# Tuning a nanobody against a RelE-family toxin

The target is a type II toxin-antitoxin mRNA interferase of the RelE/StbE family, from Methanobacterium. The site combines the toxin's N-terminal strand, the face of a neighboring helix and a short stretch later in the chain.

Target sequence, possibly one domain of the protein: MTFFLDVSDEAKHRLRKLKKKDPELTKRILKKFDLIIKNPYHYEVLKGDLHDARKAPVGDKYRIIFDIHEDEKSVIILLFGHRKDIYTKNELFKAFQKSKKRR

Starting nanobody (VHH), 119 residues: QVQLVESGGGLVQAGGSLRLSCGASGTSYIAYIVGWYRQASGKQRELVASISKSGSTYYADSVKGRFTISRDNAKNTVYLQMNSLKPEDTAVYYCKALYKIKLEYNNYWGQGTQVTVSS

A model of the two together, with the target as the first chain:
Amino acid sequence: MTFFLDVSDEAKHRLRKLKKKDPELTKRILKKFDLIIKNPYHYEVLKGDLHDARKAPVGDKYRIIFDIHEDEKSVIILLFGHRKDIYTKNELFKAFQKSKKRR
Amino acid sequence: QVQLVESGGGLVQAGGSLRLSCGASGTSYIAYIVGWYRQASGKQRELVASISKSGSTYYADSVKGRFTISRDNAKNTVYLQMNSLKPEDTAVYYCKALYKIKLEYNNYWGQGTQVTVSS
Repeated sequence: MTFFLDVSDEAKHRLRKLKKKDPELTKRILKKFDLIIKNPYHYEVLKGDLHDARKAPVGDKYRIIFDIHEDEKSVIILLFGHRKDIYTKNELFKAFQKSKKRR
Repeated sequence: QVQLVESGGGLVQAGGSLRLSCGASGTSYIAYIVGWYRQASGKQRELVASISKSGSTYYADSVKGRFTISRDNAKNTVYLQMNSLKPEDTAVYYCKALYKIKLEYNNYWGQGTQVTVSS
């Protein structure tokens, strides 16, 4: 089954900027969104402060971080970014806390 | 812009039927996926049924065999036929549509329609 997709405000803001700077990377990220919503439980679960959130790769360098709301059958895209620094971004934790409160 | 309007809710006795409609206006695009959610008082909102642009469907186990989702693209409308209704089906039913347009995903919600099933 295909899950619904919601995108955090933080991720939306990044997408708007990226569409102007790098349309090709934007297309790759959106293609990965399509794959994620078709099989969200396929992707690796994160630990620690991000436990139960999941990560999906976009090429070698980028990651999409998302949450799953099983009762709503929704994937919440929390943020995307470079693998070296995305896990420390305040935007990610803000998006994750909002997503958890919504559960 | 895009607006979703639910209709067809009401009060019905157990064992009865209702047909919900979700009409989309303000767009000529067909939604990537449309779903019916329900929320009973004090409960989390749950997906009841969905239909994708390709015609693939999903049903929650609690409604499988009793509810049927369908769409009429010419009317830009999605329907939920609810048969063999039970008191446990009592909830506000919401239509949600996901649009994939250009390089953006956008969700829209309807206002909700009350379904009450009396015993």

Numbering runs sequentially along each chain, not by an antibody scheme. All structures and binding changes here come from computer prediction, not from measurement. Each variant makes one replacement in the running best, initially the starting nanobody, and is compared with it. Only predicted gains are carried forward.

## 1. G35D

Gly35, in the nanobody's CDR1, just grazes the toxin's Phe4. Replacing it with aspartate brings a large predicted loss, and the variant cannot be placed confidently on the target. Glycine has no side chain, so a likely explanation is that there is little room for one beside this aromatic ring.

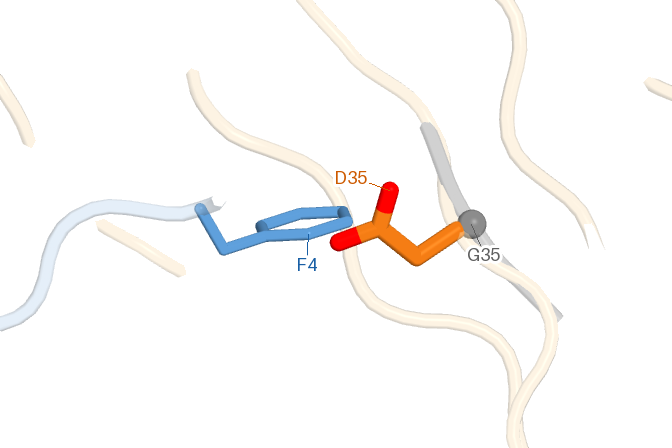
G35D laid onto the earlier design's pose near target Phe4, with the old residue in gray, the new one in orange and the target in blue. Throughout, dashed lines are the polar contacts of just the one model drawn; a bond that most other predictions lack is treated as absent in the text.

## 2. L103G

Leu103 in CDR3 rests against target Lys19, Thr26 and Leu30. Cutting it back to glycine is predicted to be harmless. Gly103 only brushes Leu30, and the nanobody's Tyr105 also loses its packing there. The leucine's contacts apparently contribute little overall.

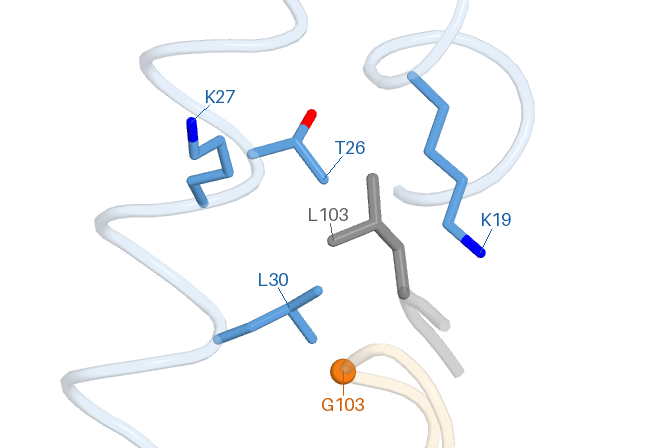
L103G beside target Lys19, Thr26, Lys27 and Leu30.

## 3. E104D

Glu104 in CDR3 forms a salt bridge with target Lys19. With aspartate in its place, predicted binding stays about the same. The bridge survives, suggesting that an acid one carbon shorter can still reach the flexible lysine.

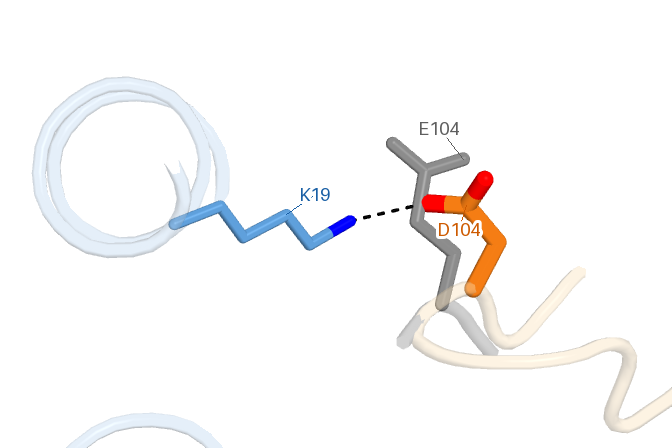
E104D with target Lys19.

## 4. K96Y

Lys96 in CDR3 lies against target Phe4 and makes a salt bridge with target Asp6. The tyrosine variant is predicted to bind more weakly.

Tyr96 keeps the Phe4 contact but cannot form the bridge. Elsewhere in the nanobody, Leu47 and Ser50 gain packing on Phe4, Tyr32 gains a hydrogen bond to target Asp34, and Leu103 loses its packing on target Lys19. A slim, positively charged side chain probably suits this spot between a ring and an acid better than a bulky neutral one.

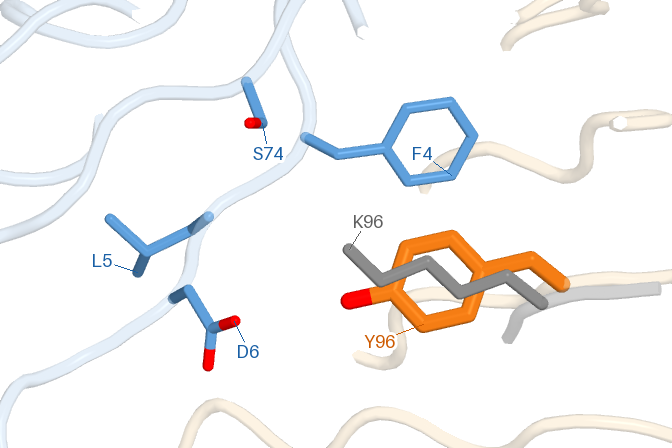
K96Y among target Phe4, Leu5, Asp6 and Ser74.

## 5. E104A

Alanine replaces the nanobody's Glu104, the salt-bridge partner of target Lys19. The prediction hardly moves. Ala104 has no consistent contact with the toxin, while the nanobody's Tyr32 picks up a hydrogen bond to target Asp34. The bridge seems dispensable, as ion pairs often are when water can satisfy both charges.

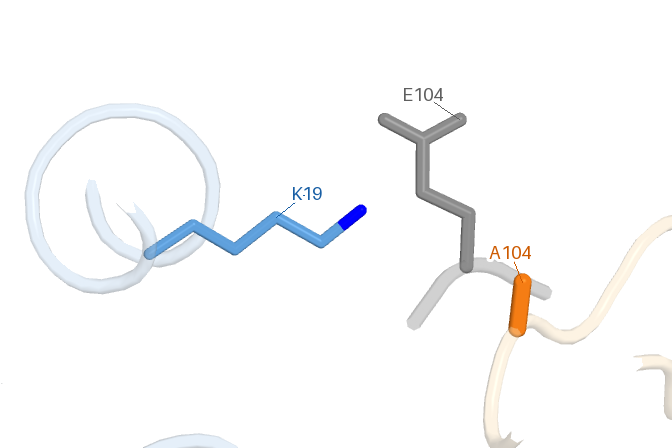
E104A near target Lys19.

## 6. A97L

Ala97 in CDR3 makes only glancing contact with target Phe4. Enlarging it to leucine is predicted to be harmless. Leu97 touches the ring just as lightly, so the added bulk probably points away from the interface.

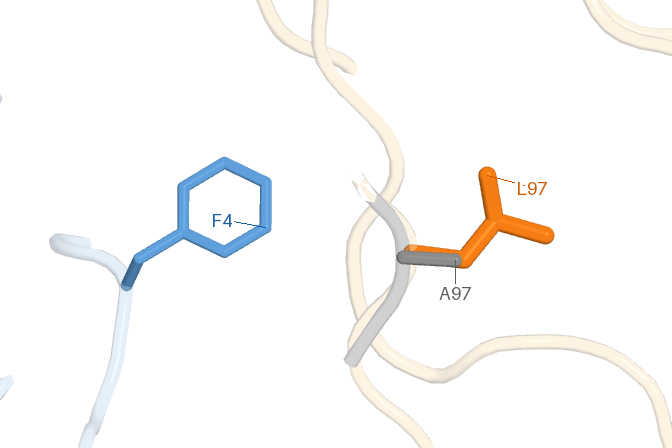
A97L near target Phe4.

## 7. G35L

Leucine takes the place of the nanobody's Gly35, at the edge of target Phe4. This variant is predicted to bind far more weakly, and no reliable bound arrangement emerges. Leucine is normally a good partner for phenylalanine, yet it fares as poorly as aspartate. The shared problem is therefore more likely size than charge.

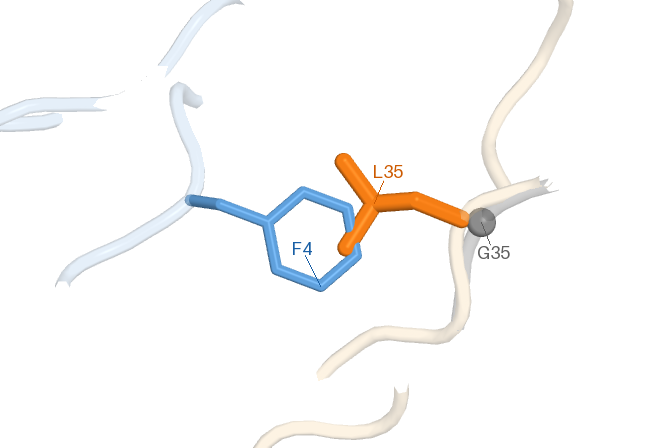
G35L laid onto the earlier design's pose, with target Phe4.

## 8. I33N

Ile33 in CDR1 sits against target Phe4. Exchanging it for polar asparagine leaves predicted binding essentially unchanged.

Asn33 contacts both Phe4 and target Thr2, and hydrogen-bonds to the Thr2 backbone. The nanobody's Tyr32 also gains a hydrogen bond to target Asp34. These polar interactions may offset the loss of a greasy side chain.

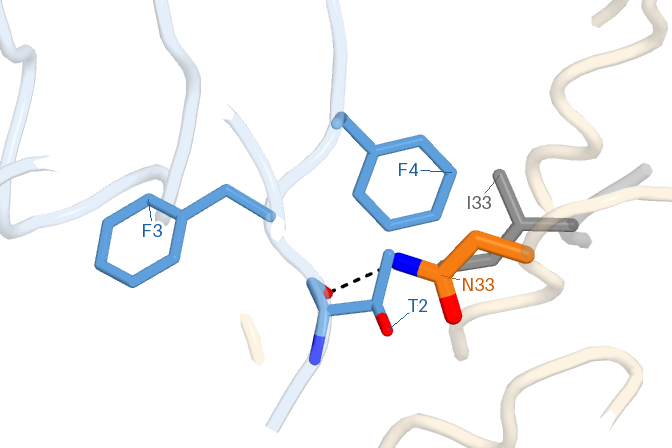
I33N alongside target Thr2, Phe3 and Phe4.

## 9. Y32I

Tyr32 in CDR1 skims target Asp34, Ile37 and Lys38. Isoleucine here yields a predicted gain, and Y32I becomes the running best.

Ile32 itself only grazes Ile37. In CDR3, Leu98 gains packing on target Leu5 and Lys100 on target Leu30, while Lys96 loses its salt bridge to target Asp6. The benefit may be indirect, with removal of the large ring letting CDR3 settle onto hydrophobic surface.

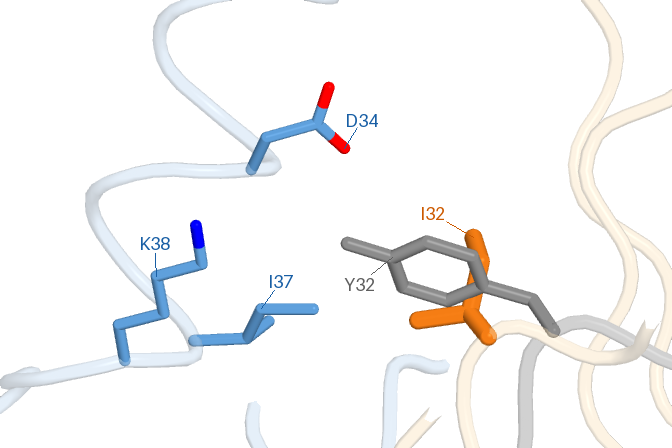
Y32I facing target Asp34, Ile37 and Lys38.

## 10. S52R

Ser52 in CDR2 lightly touches target Thr2. On the Y32I background, replacing it with arginine is predicted to be harmful.

Arg52 packs against Thr2 and hydrogen-bonds to it. The nanobody's Leu47 gains a backbone hydrogen bond with target Asp71, and Lys96 regains its bridge to target Asp6. However, the nanobody's Ile33 loses its packing on Thr2, and Tyr105 loses a hydrogen bond to the backbone of target Leu30. Accommodating a long, charged side chain may cost more than its new contacts return.

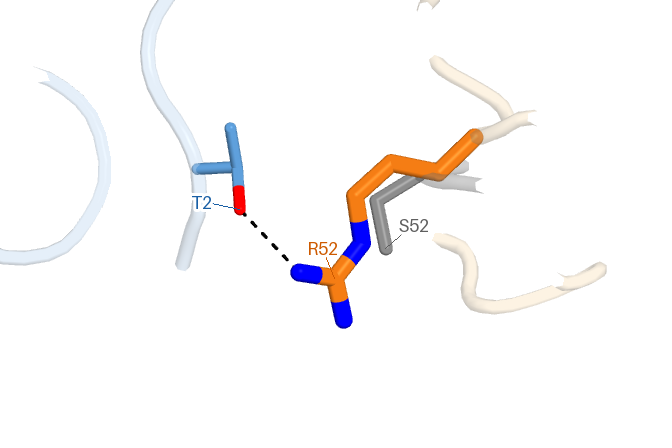
S52R with target Thr2.

## 11. K96L

In the running best, Lys96 packs against target Phe4 without a salt bridge. Swapping in leucine gives a predicted loss, although Leu96 still meets the ring.

Tyrosine and leucine both keep that contact and both fall short, so packing alone seems insufficient. Lysine's charge may help near target Asp6 even without a direct bridge, or its unbranched shape may fit better.

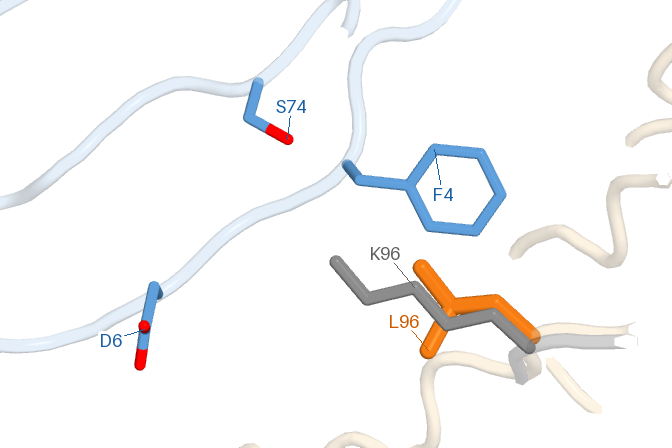
K96L among target Phe4, Asp6 and Ser74.

## 12. L103E

The nanobody's Leu103, now resting on target Lys19 and Leu30, becomes glutamate. Predicted binding holds steady. Glu103 still lies against Leu30 and makes a backbone hydrogen bond to Lys19, while the nanobody's Lys100 loses its packing on Leu30. With glycine and glutamate both tolerated, this position appears to ask little of its side chain.

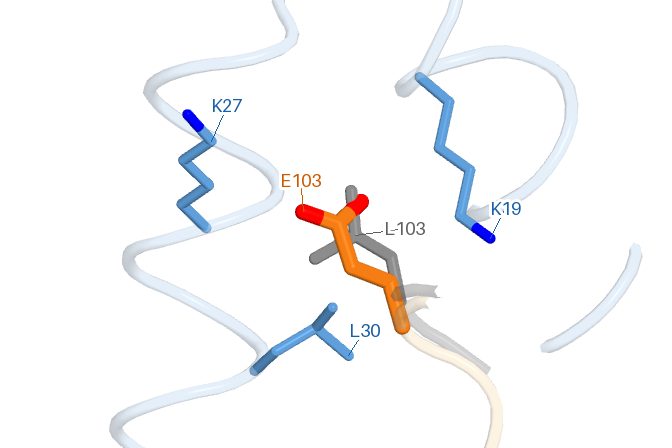
L103E beside target Lys19, Lys27 and Leu30.

## 13. K100R

Lys100 in CDR3 leans on target Leu30 and forms a salt bridge with target Asp34. Arginine produces neither a predicted gain nor a loss. It keeps the bridge and gives up the packing, which suggests that either positive residue can serve here.

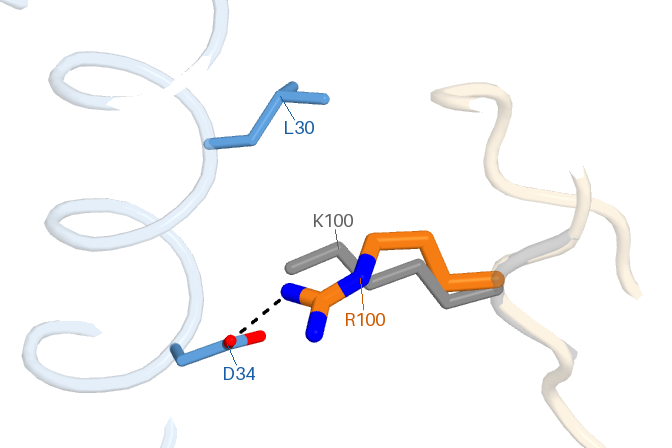
K100R with target Leu30 and Asp34.

## 14. V34T

Val34 in CDR1 has only marginal contact with target Phe4. Threonine is predicted to be harmless, and the contact stays marginal. The two side chains have nearly the same shape, which probably preserves the local structure.

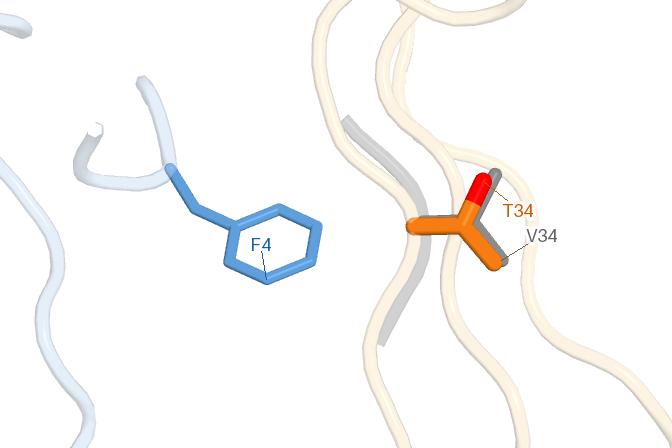
V34T near target Phe4.

## 15. N107A

Asn107 in CDR3 hydrogen-bonds to the backbone of target Leu5 and to target Asp6. With alanine there, the nanobody is predicted to bind more weakly.

Ala107 merely brushes those residues. The nanobody also loses Glu104's bridge to target Lys19 and Tyr105's bond to the backbone of target Leu30, though Lys96 regains its bridge to Asp6 and Leu103 reaches target Lys27. Asparagine's amide, which can both donate and accept hydrogen bonds, likely fastens CDR3 to the toxin's strand.

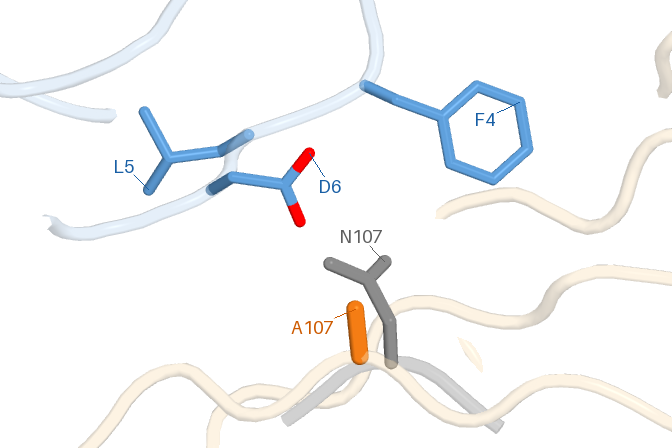
N107A alongside target Phe4, Leu5 and Asp6.

## 16. I33V

The nanobody's Ile33, lying against target Thr2 and Phe4, is shortened by one carbon to valine. The variant is predicted to bind more tightly, making Y32I/I33V the running best.

Val33 keeps both contacts, while the nanobody's Glu104 loses its bridge to target Lys19. These contacts do not explain the gain, though the more compact hydrophobic group may sit more comfortably by the ring.

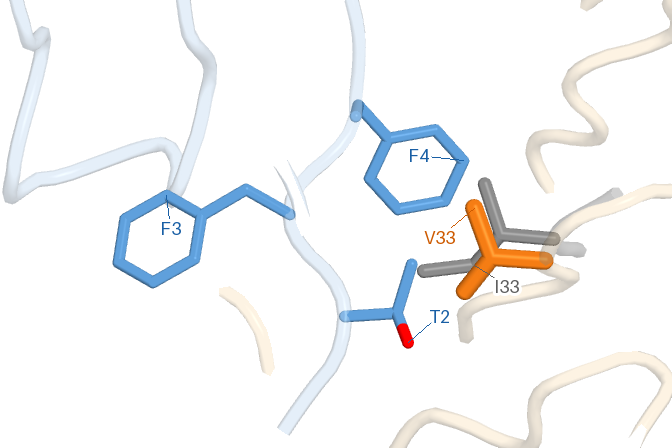
I33V alongside target Thr2, Phe3 and Phe4.

## 17. N107H

Histidine replaces the nanobody's Asn107, which bonds to target Asp6 and the backbone of target Leu5. The result is a predicted loss.

His107 keeps the hydrogen bond to Asp6 but not the one to Leu5, and the nanobody's Leu103 gains contact with target Lys27. Alanine and histidine both forfeit the backbone bond, pointing to it as an important part of asparagine's contribution.

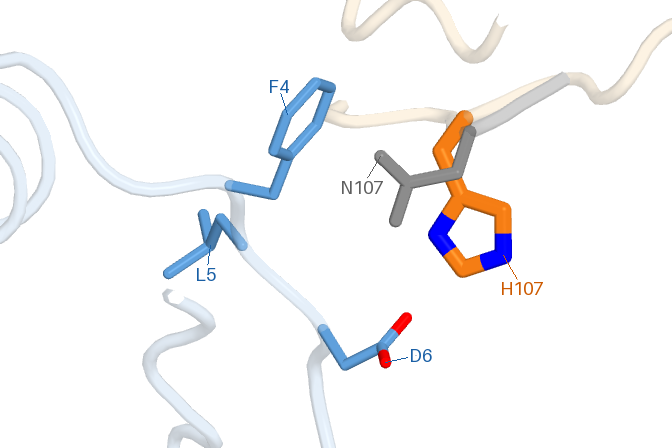
N107H alongside target Phe4, Leu5 and Asp6.

## 18. S52N

The nanobody's Ser52, just within reach of target Thr2, becomes asparagine. Predicted binding is about the same, even though Asn52 packs against Thr2 and hydrogen-bonds to it. This smaller, neutral residue seems easier to accommodate than arginine, but its new bond may only replace one with water.

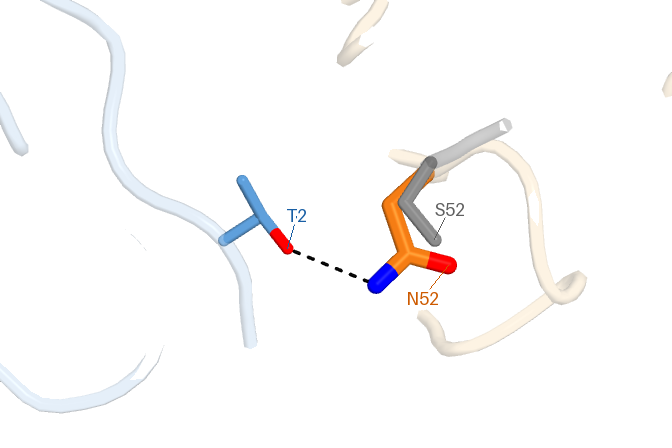
S52N with target Thr2.

## 19. L98K

Leu98 in CDR3 nestles against target Phe4 and Leu5. Changing it to lysine is predicted to be severely harmful, leaving no trustworthy model of the complex. The likely cause is the cost of burying a charge against two hydrophobic residues.

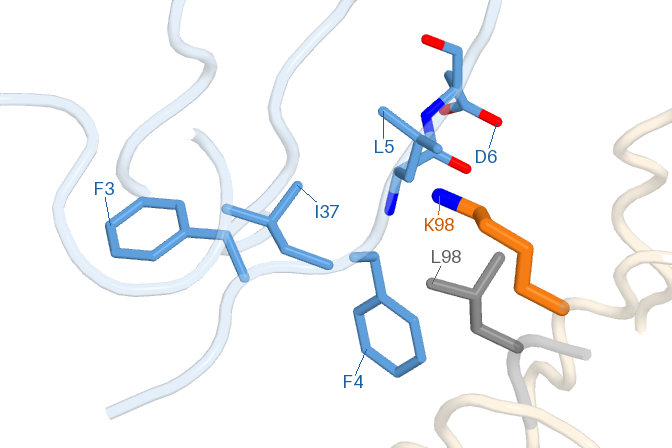
L98K with target Phe3, Phe4, Leu5, Asp6 and Ile37.

## What this target wants

The best design overall is Y32I/I33V, whose two CDR1 replacements together give a large predicted gain over the start and a confidently modelled interface.

Final sequence: QVQLVESGGGLVQAGGSLRLSCGASGTSYIAIVVGWYRQASGKQRELVASISKSGSTYYADSVKGRFTISRDNAKNTVYLQMNSLKPEDTAVYYCKALYKIKLEYNNYWGQGTQVTVSS

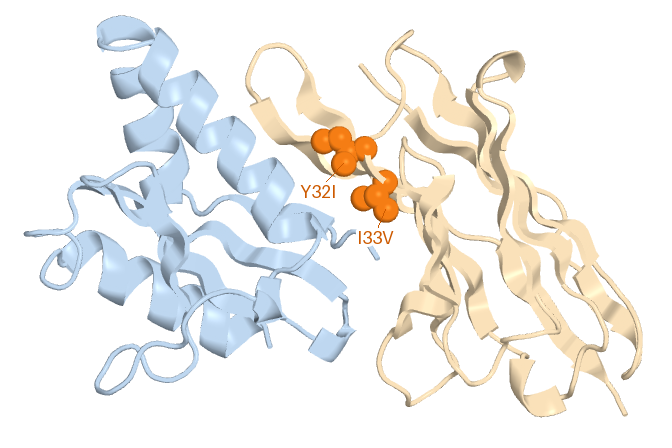
The final complex, with the target in pale blue, the nanobody in pale orange and the Y32I/I33V side chains as orange spheres.

The predictions favor a binder built around the toxin's Phe4, which the nanobody surrounds with Val33, Tyr37, Lys96 and Leu98. Among the residues tried, they prefer compact valine at 33, positively charged lysine at 96 and hydrophobic leucine at 98. They also favor glycine at 35, isoleucine over tyrosine at 32, and asparagine at 107, where it bonds to the target's Leu5 backbone and Asp6.

On the helix, nanobody position 100 pairs with target Asp34 as either lysine or arginine. The nanobody's Tyr105 also bonds to Asp34 and packs against target Leu5, Leu30 and Phe33. Its Tyr37 meets target Glu72, while its Leu47 and Tyr58 meet target Lys73. These last four nanobody residues are never varied, so their preferences remain untested.

Nanobody positions 103 and 104 look permissive, and extra contacts at 52 bring no predicted benefit. The predictions argue against adding bulk at 35 or a charge at 98 above all, and also against arginine at 52, hydrophobic replacements for Lys96 and giving up Asn107's hydrogen bond to the target backbone.